The starting design is a 126-residue nanobody (VHH) modelled against a macroglobulin domain-containing protein from Dethiobacter alkaliphilus, or possibly one domain of it.

Target sequence: MQQPIKLSANTNQSSYAAMEAVTVTIYARRNGDPAPSEQISLAVFRPTGTRTYRTKVHTDKNGICHTVFHLDARDITGSYSVEARASDGSLALTSFLVI

Starting nanobody: EVQLQASGGGLVQAGGSLRLSCAASGRSISTLPVAWFRQAPGKEREFVTAIEGSDGIPSYTDSVKGRFTISRDNAKNTVYLEMNSLKPEDTAVYYCATSGTEEEFPIHLAEFYDYWGQGTQVTVSS

Folding the sequences together gives this model.
């Protein structure tokens, strides 16, 4: 039986201004070791719950992946939710502010 | 409108298993997200797991991954939570909920779920 994936997710800043780029970094481990080549589904939601960004990325040999997206004029101020999910249903959550 | 009925809770020894049921009426939940939240005494309600409406893909909070399994039986309009390797810290009232909409939202945030079942108590003794 394969051990579950443990995820963590971070953004490069805790707060952003309009039109800024947001970098999300995701770490995946299995039983304490890097989990390479894992598909990670990422979604970012506005304070209203509508999705502003969605992507799928794969972890590298060190169990790391990242992605960059830009905030645009439709992205209001407030707390944004970041959800990263591995193929086995493991979930990592983080948030950031847009000011 | 959808109505949810959670059941299956009880008293179980640590290491034991339980299956919770969330039966839906008034409307099919086959394409709706359904989540389980729990609330221990003196604590805020927390996300446990959800099954996505469109794909049926599960999501699990870290503390239950590998021990809990969410599934959906569309013929019975019911979502199940199989809980294995139960720990005293799993003791809580468990609630099932749905947004009632196929629209995507932050699956772990309770404020986006408009329809809630009554809770079922799970007590895990050490």
């Amino acid at each position: 039986m394969q051990q579950p994936i443990k995820l963590s997710a971070n953004t490069n800043q805790s707060s952003y201004a309009a039109m800024e780029a947001v970098t999300v970094t995701i770490y995946a481990r299995r039983n304490g070791d890097p989990a390479p080549s894992e598909q990670i589904s990422l979604a970012v939601f506005r304070p209203t719950g509508t999705r502003t960004y969605r992507t799928k990325v794969h972890t590298d040999k060190n169990g790391i992946c990242h992605t960059v997206f830009h905030l645009d004029a439709r992205d209001i101020t407030g707390s944004y939710s970041v959800e990263a999910r591995a193929s086995d249903g493991s979930l990592a959550l983080t948030s950031f502010l847009v000011i | 409108e959808v109505q949810l009925q959670a059941s299956g809770g009880g008293l179980v020894q640590a290491g034991g298993s339980l299956r919770l049921s969330c039966a839906a009426s008034g409307r099919s939940i086959s394409t709706l997200p359904v989540a389980w939240f729990r609330q221990a005494p003196g604590k805020e309600r927390e996300f446990v797991t959800a099954i996505e409406g469109s794909d049926g893909i599960p999501s699990y909070t870290d503390s239950v991954k590998g021990r809990f399994t969410i599934s959906r039986d569309n013929a019975k309009n019911t979502v199940y939570l199989e809980m294995n390797s139960l720990k005293p810290e799993d003791t809580a009232v468990y609630y099932c909920a749905t947004s009632g909409t196929e629209e995507e939202f932050p699956i772990h945030l309770a404020e986006f779920y408009d329809y809630w079942g009554q809770g079922t108590q799970v007590t895990v003794s050490s």

Residues are numbered sequentially along each chain, without an antibody numbering scheme. The nanobody lies across the target's strands and adjoining loops. In CDR3, E104 forms a salt bridge with target R51, I107 and H108 hydrogen-bond to target E83, and P106 and F112 rest near target G49. CDR2 residues E52, I57 and S59 gather around target R85. In the framework, Y60 pairs its backbone with target G89 and L91, while F47, D62 and K65 meet target L91, K6 and the D88 loop, respectively.

All structures and binding changes here are computed by a structure prediction model, not measured. Each step mutates the current lead, initially the starting design, and is judged against it.

## Step 1: E104→R

Binder E104 lies against target F45 and pairs with R51. The model estimates that E104→R diminishes binding. The variant cannot be placed with confidence, plausibly because an attractive charge pair becomes two arginines facing each other.

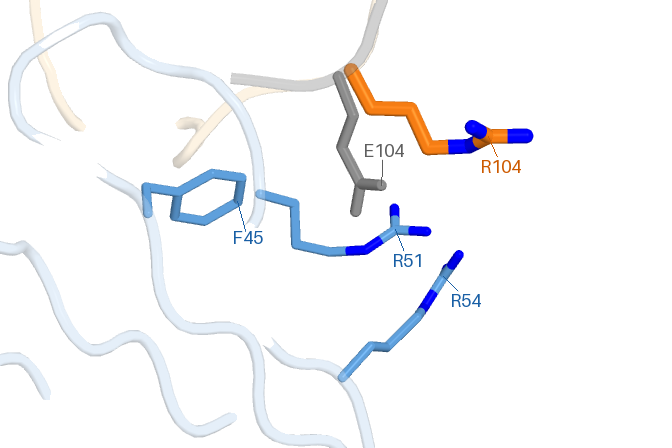
E104→R on the earlier design's pose, with the old side chain gray, the new one orange, and target F45, R51 and R54 blue. The close-ups each come from a single predicted structure, whose polar contacts are dashed; the text goes by what most predictions agree on, which may be fewer bonds.

## Step 2: I107→G

Binder I107 hydrogen-bonds to target E83 through its backbone. With I107→G, predicted binding falls, and no reliable complex emerges. Glycine retains the backbone atoms, so the isoleucine side chain may be what helps hold them in position.

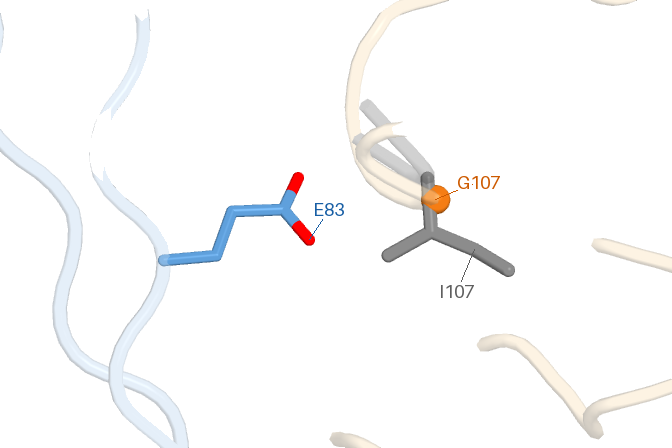
I107→G overlaid on the earlier pose, beside target E83.

## Step 3: F105→M

Binder F105 only grazes target F45 and G49. Per the model, F105→M probably lowers affinity, and the binding mode becomes uncertain. So light a contact hardly explains this; the ring may instead support the shape of CDR3.

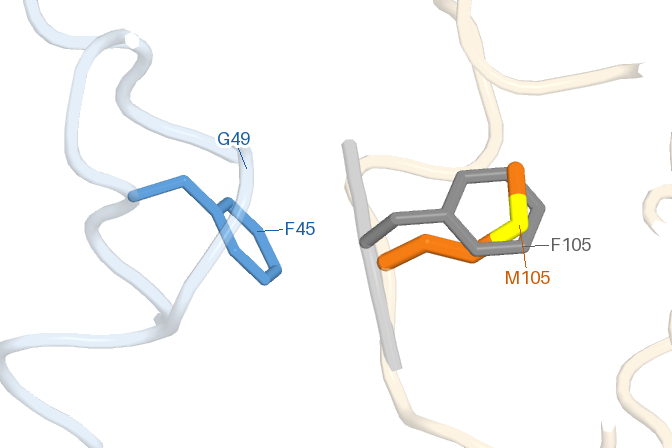
F105→M overlaid on the earlier pose, with target F45 and G49.

## Step 4: H108→K

Binder H108 hydrogen-bonds to target E83 and rests against both it and L93. The model estimates that H108→K weakens binding, leaving no dependable pose. Lysine offers a charge complementary to E83, but presumably cannot reproduce the compact ring's hydrogen-bond geometry.

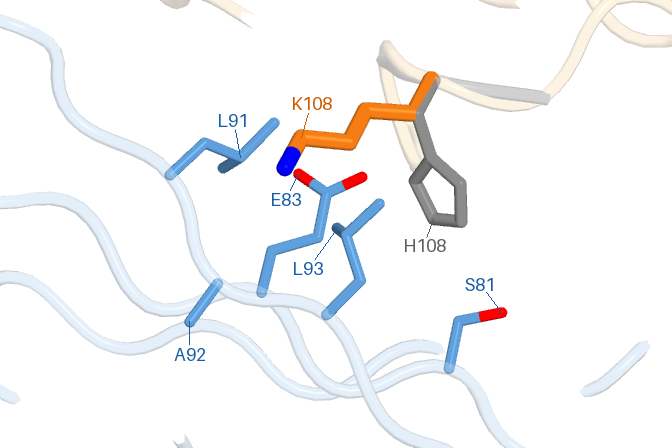
H108→K overlaid on the earlier pose, with target S81, E83, L91, A92 and L93.

## Step 5: I107→V

This mutation removes one carbon from binder I107, whose backbone bonds to target E83. Predicted binding is diminished, and the model no longer settles on a complex. Valine keeps the branching near the backbone, so the full bulk of isoleucine seems to matter too.

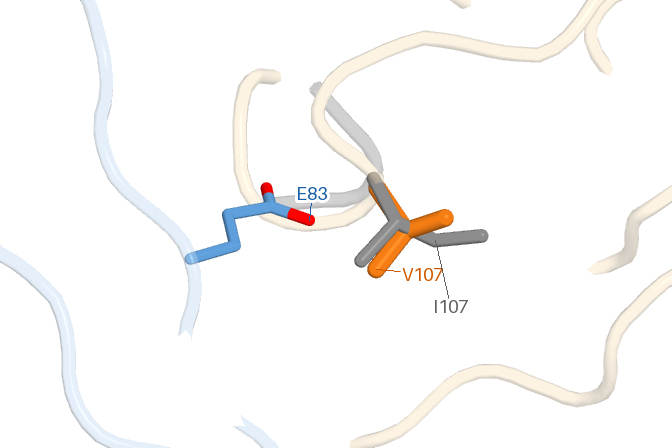
I107→V overlaid on the earlier pose, beside target E83.

## Step 6: F105→V

Binder F105, at the fringe of target F45 and G49, becomes a small branched residue. Per the model, F105→V probably reduces affinity. Its placement is again doubtful. Neither aliphatic replacement stands in for the ring, which fits a structural role for phenylalanine.

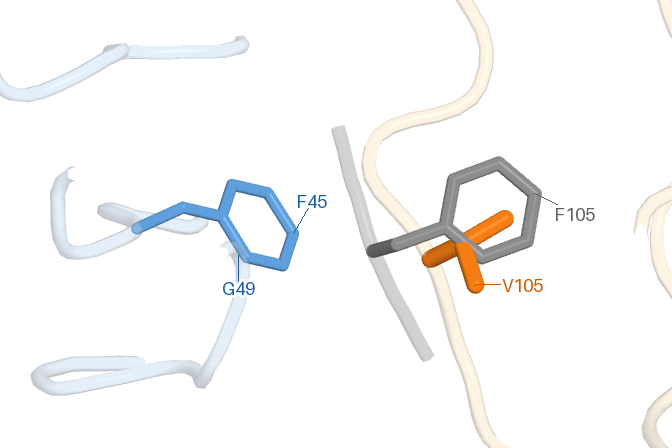
F105→V overlaid on the earlier pose, with target F45 and G49.

## Step 7: L32→A

Binder L32, in CDR1, has no persistent contact with the target. The model estimates that L32→A boosts binding, and this variant becomes the current lead. Alanine makes no lasting contact either, so the interface does not explain the gain; a smaller side chain might let neighbouring loops settle differently.

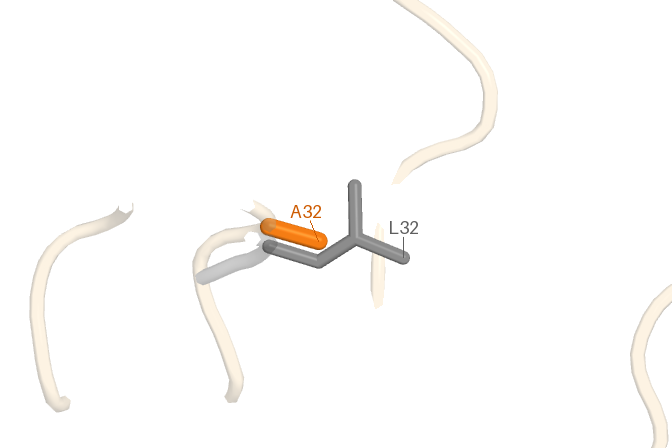
L32→A, with no target residue close enough to be drawn.

## Step 8: P58→T

Binder P58, in CDR2, brushes target R85 and G89. With P58→T, predicted binding drops sharply, and the pose is unreliable. Those faint contacts offer little explanation, although a polar hydroxyl may be unwelcome at this position.

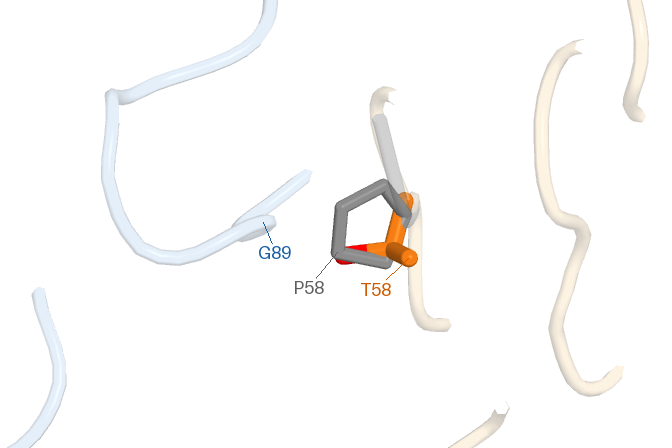
P58→T overlaid on the earlier pose, beside target G89.

## Step 9: E111→K

Binder E111, in CDR3, makes no consistent target contact. Per the model, E111→K probably raises affinity greatly, and it joins L32→A in the current lead.

The lysine itself only skims target P47. Elsewhere, binder H108 gains a backbone hydrogen bond to target E83, and binder Y60 recovers the backbone bond to target L91 seen in the starting model. The benefit therefore looks indirect: reversing a charge in this acidic loop may help it seat against the target.

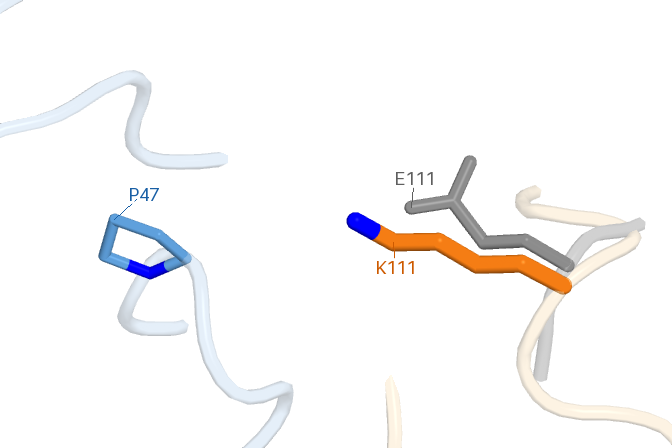
E111→K beside target P47.

## Step 10: P106→R

Binder P106 nestles against target F45 and G49. The model estimates that P106→R severely diminishes binding, and it finds no convincing arrangement. Arginine probably fits this close contact poorly, and it gives up proline's restraint on the loop backbone.

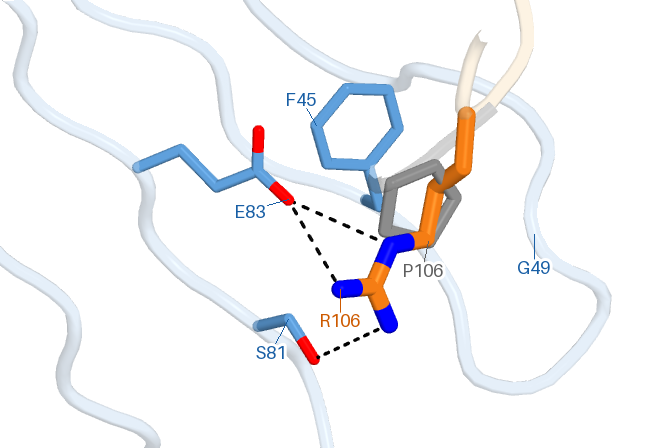
P106→R with target F45, G49, S81 and E83.

## Step 11: S59→E

In the current lead, binder S59 sits against target L91. With S59→E, predicted binding is much reduced, and the complex is poorly defined. Although target R85 is nearby, a larger, charged side chain is probably hard to accommodate against the leucine.

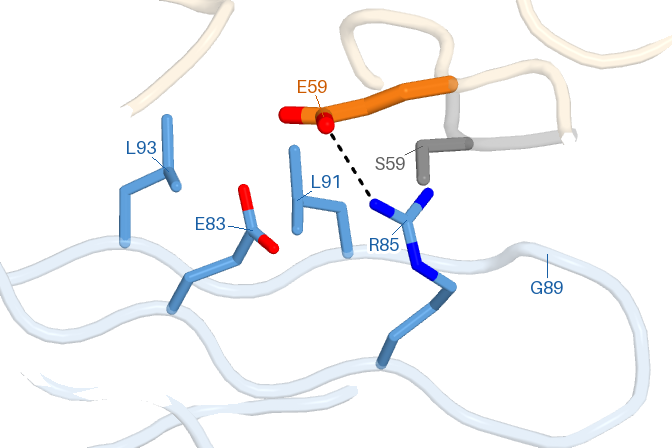
S59→E with target E83, R85, G89, L91 and L93.

## Step 12: P106→I

Here binder P106, which contacts target F45 and G49, is exchanged for another nonpolar residue. Per the model, P106→I probably lowers affinity substantially, with no trustworthy pose. Taken with the arginine result, this suggests that proline's compact shape or rigidity matters beyond hydrophobicity.

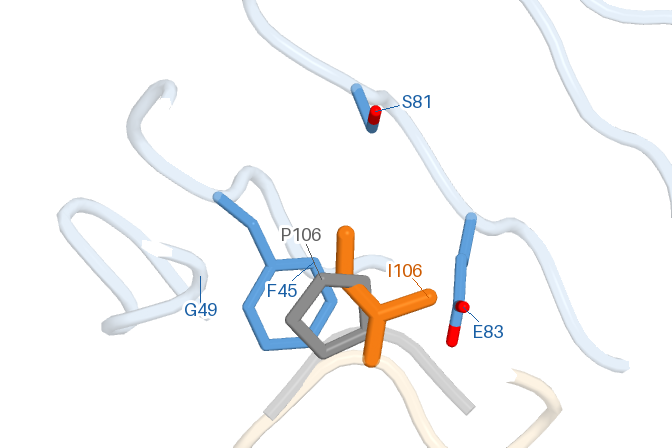
P106→I with target F45, G49, S81 and E83.

## Step 13: P58→V

Binder P58 still makes only glancing contact with target R85 and G89. The model estimates that P58→V improves binding, so the current lead now carries L32→A/P58→V/E111→K.

Valine touches the same residues just as lightly, and the salt bridge from binder E52 to target R85 disappears, so the contacts do not account for the gain. Valine resembles threonine in shape, with a methyl in place of the hydroxyl. Their opposite outcomes suggest a preference for a nonpolar residue, though they were tried on different leads.

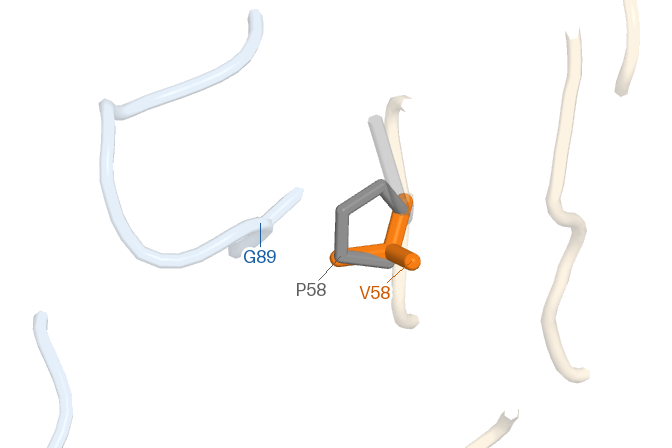
P58→V beside target G89.

## Step 14: I107→D

Binder I107 retains its backbone bond to target E83 in the current lead. With I107→D, predicted binding declines steeply, and the model cannot position the nanobody reliably. Aspartate removes the hydrophobic bulk and brings an acid near E83, and either change could disturb the loop.

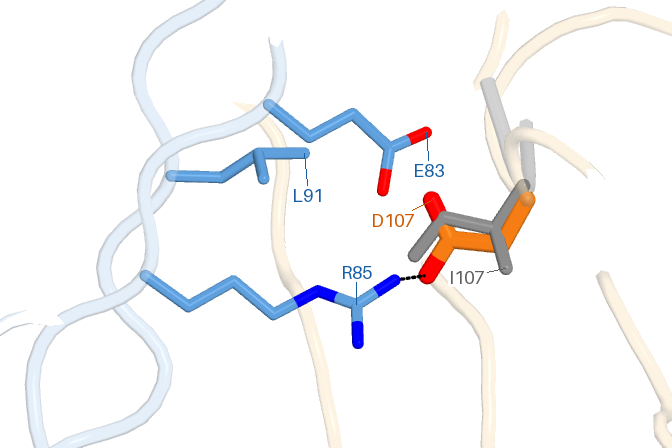
I107→D with target E83, R85 and L91.

## Step 15: E104→Y

Binder E104 continues to contact target F45 and form a salt bridge with R51. Per the model, E104→Y probably costs a great deal of affinity. Tyrosine leans against R51, but both the salt bridge and the F45 contact are gone. An aromatic ring beside the arginine appears a poor substitute for an opposite charge.

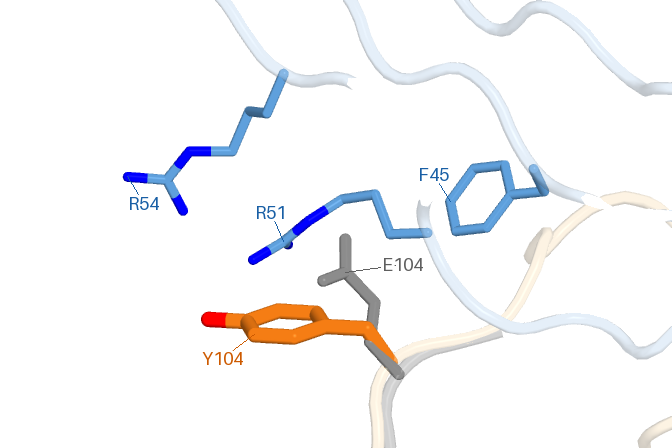
E104→Y with target F45, R51 and R54.

## Step 16: H108→L

Binder H108 now bonds to target E83 through both backbone and side chain, and also touches L93. The model estimates that H108→L greatly weakens binding. Leucine keeps the backbone bond and the contacts with E83 and L93, and even reaches target L91, but loses the side-chain hydrogen bond. Added nonpolar contact apparently cannot compensate. Together with lysine, this points to a need for a precisely placed polar group.

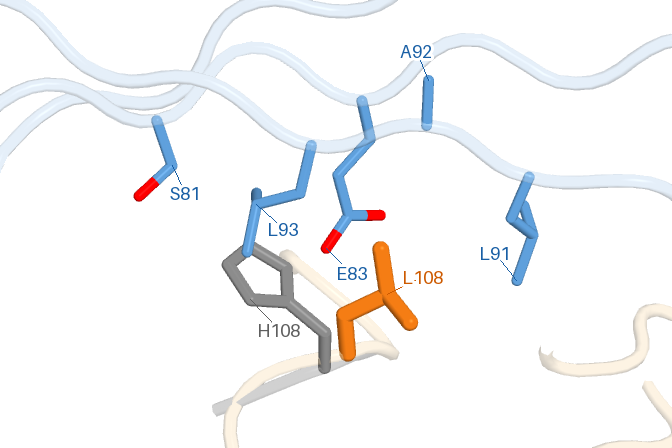
H108→L with target S81, E83, L91, A92 and L93.

## Step 17: E104→D

This mutation shortens binder E104, the partner of target R51 and F45, by one carbon. Predicted binding is about the same, and the current lead keeps its glutamate. Aspartate maintains the salt bridge and the F45 contact, though it otherwise lies less closely against R51. Alongside arginine and tyrosine, it suggests that negative charge matters more here than length.

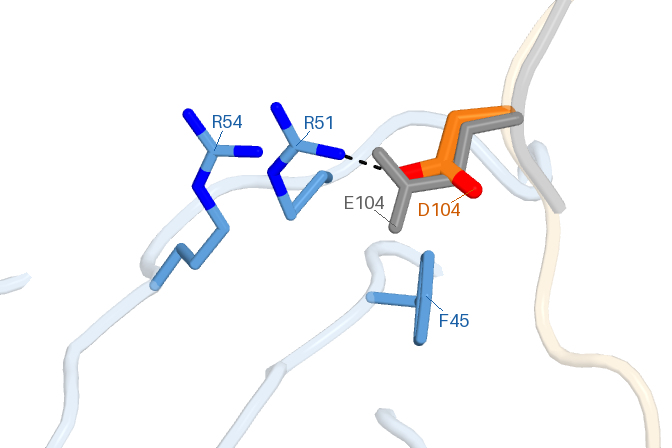
E104→D with target F45, R51 and R54.

## Step 18: I107→L

Binder I107, bonded by its backbone to target E83, is replaced by its isomer. Per the model, I107→L probably lowers affinity markedly, and the pose becomes uncertain. Leucine has the same size but branches farther out. Since glycine, valine and aspartate also fare worse, isoleucine's particular shape seems important, although its backbone contact alone does not show why.

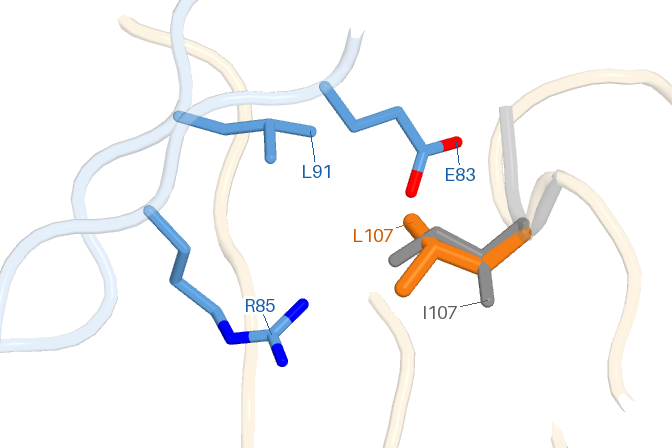
I107→L with target E83, R85 and L91.

## Step 19: S59→D

Binder S59, next to target L91, receives the shorter acidic residue. The model estimates that S59→D strongly diminishes binding, and it yields no credible complex. Both acids thus fare poorly, which suggests that a carboxylate is ill suited to this spot beside L91 and the backbone pairing of binder Y60.

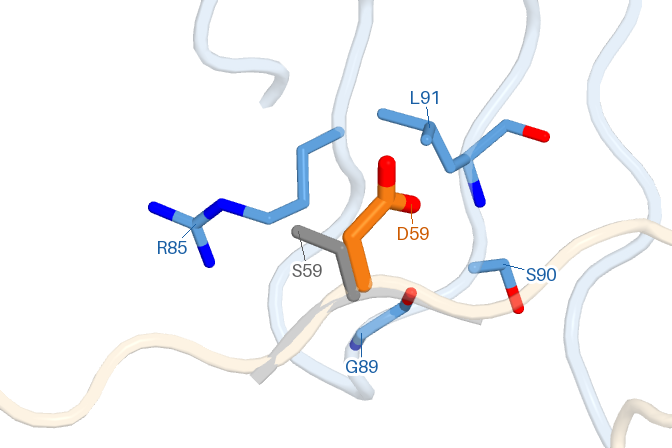
S59→D overlaid on the earlier pose, with target R85, G89, S90 and L91.

## The final design and the target's preferences

The best design overall carries L32→A/P58→V/E111→K. Its interface is modelled with confidence, and its predicted binding is far better than that of the starting design.

Final nanobody: EVQLQASGGGLVQAGGSLRLSCAASGRSISTAPVAWFRQAPGKEREFVTAIEGSDGIVSYTDSVKGRFTISRDNAKNTVYLEMNSLKPEDTAVYYCATSGTEEEFPIHLAKFYDYWGQGTQVTVSS

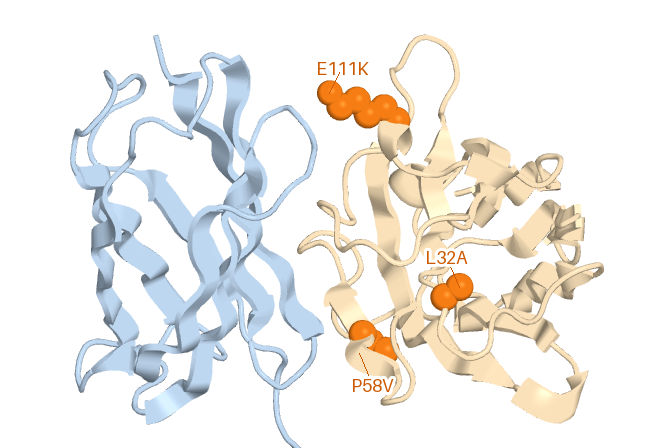
The final complex, with the target pale blue, the binder pale orange, and side chains that differ from the start as orange spheres.

The predictions favor preserving the central CDR3 segment. Binder position 104 needs an acid, glutamate or aspartate, opposite target R51. Proline is preferred at 106 against target F45 and G49, and isoleucine at 107 and histidine at 108 at target E83. Binder F105 is also best kept, despite its slight contact.

The rest of the modelled interface includes the backbone pairing of binder Y60 with target G89 and L91, and a salt bridge from binder K65 to target D88. Binder F47, I57, D62 and F112 contact target L91, R85, K6 and the T48–G49 loop, respectively. None of these binder positions is varied, so their side-chain preferences remain untested.

The predicted gains all come from positions with little or no direct contact: a small alanine at binder 32, a nonpolar valine at 58 and, most strongly, a lysine at 111. The predictions favor these, with a small neutral serine at 59. They disfavor threonine at 58, acids at 59, loss of the negative charge at 104, and even conservative substitutions at 107.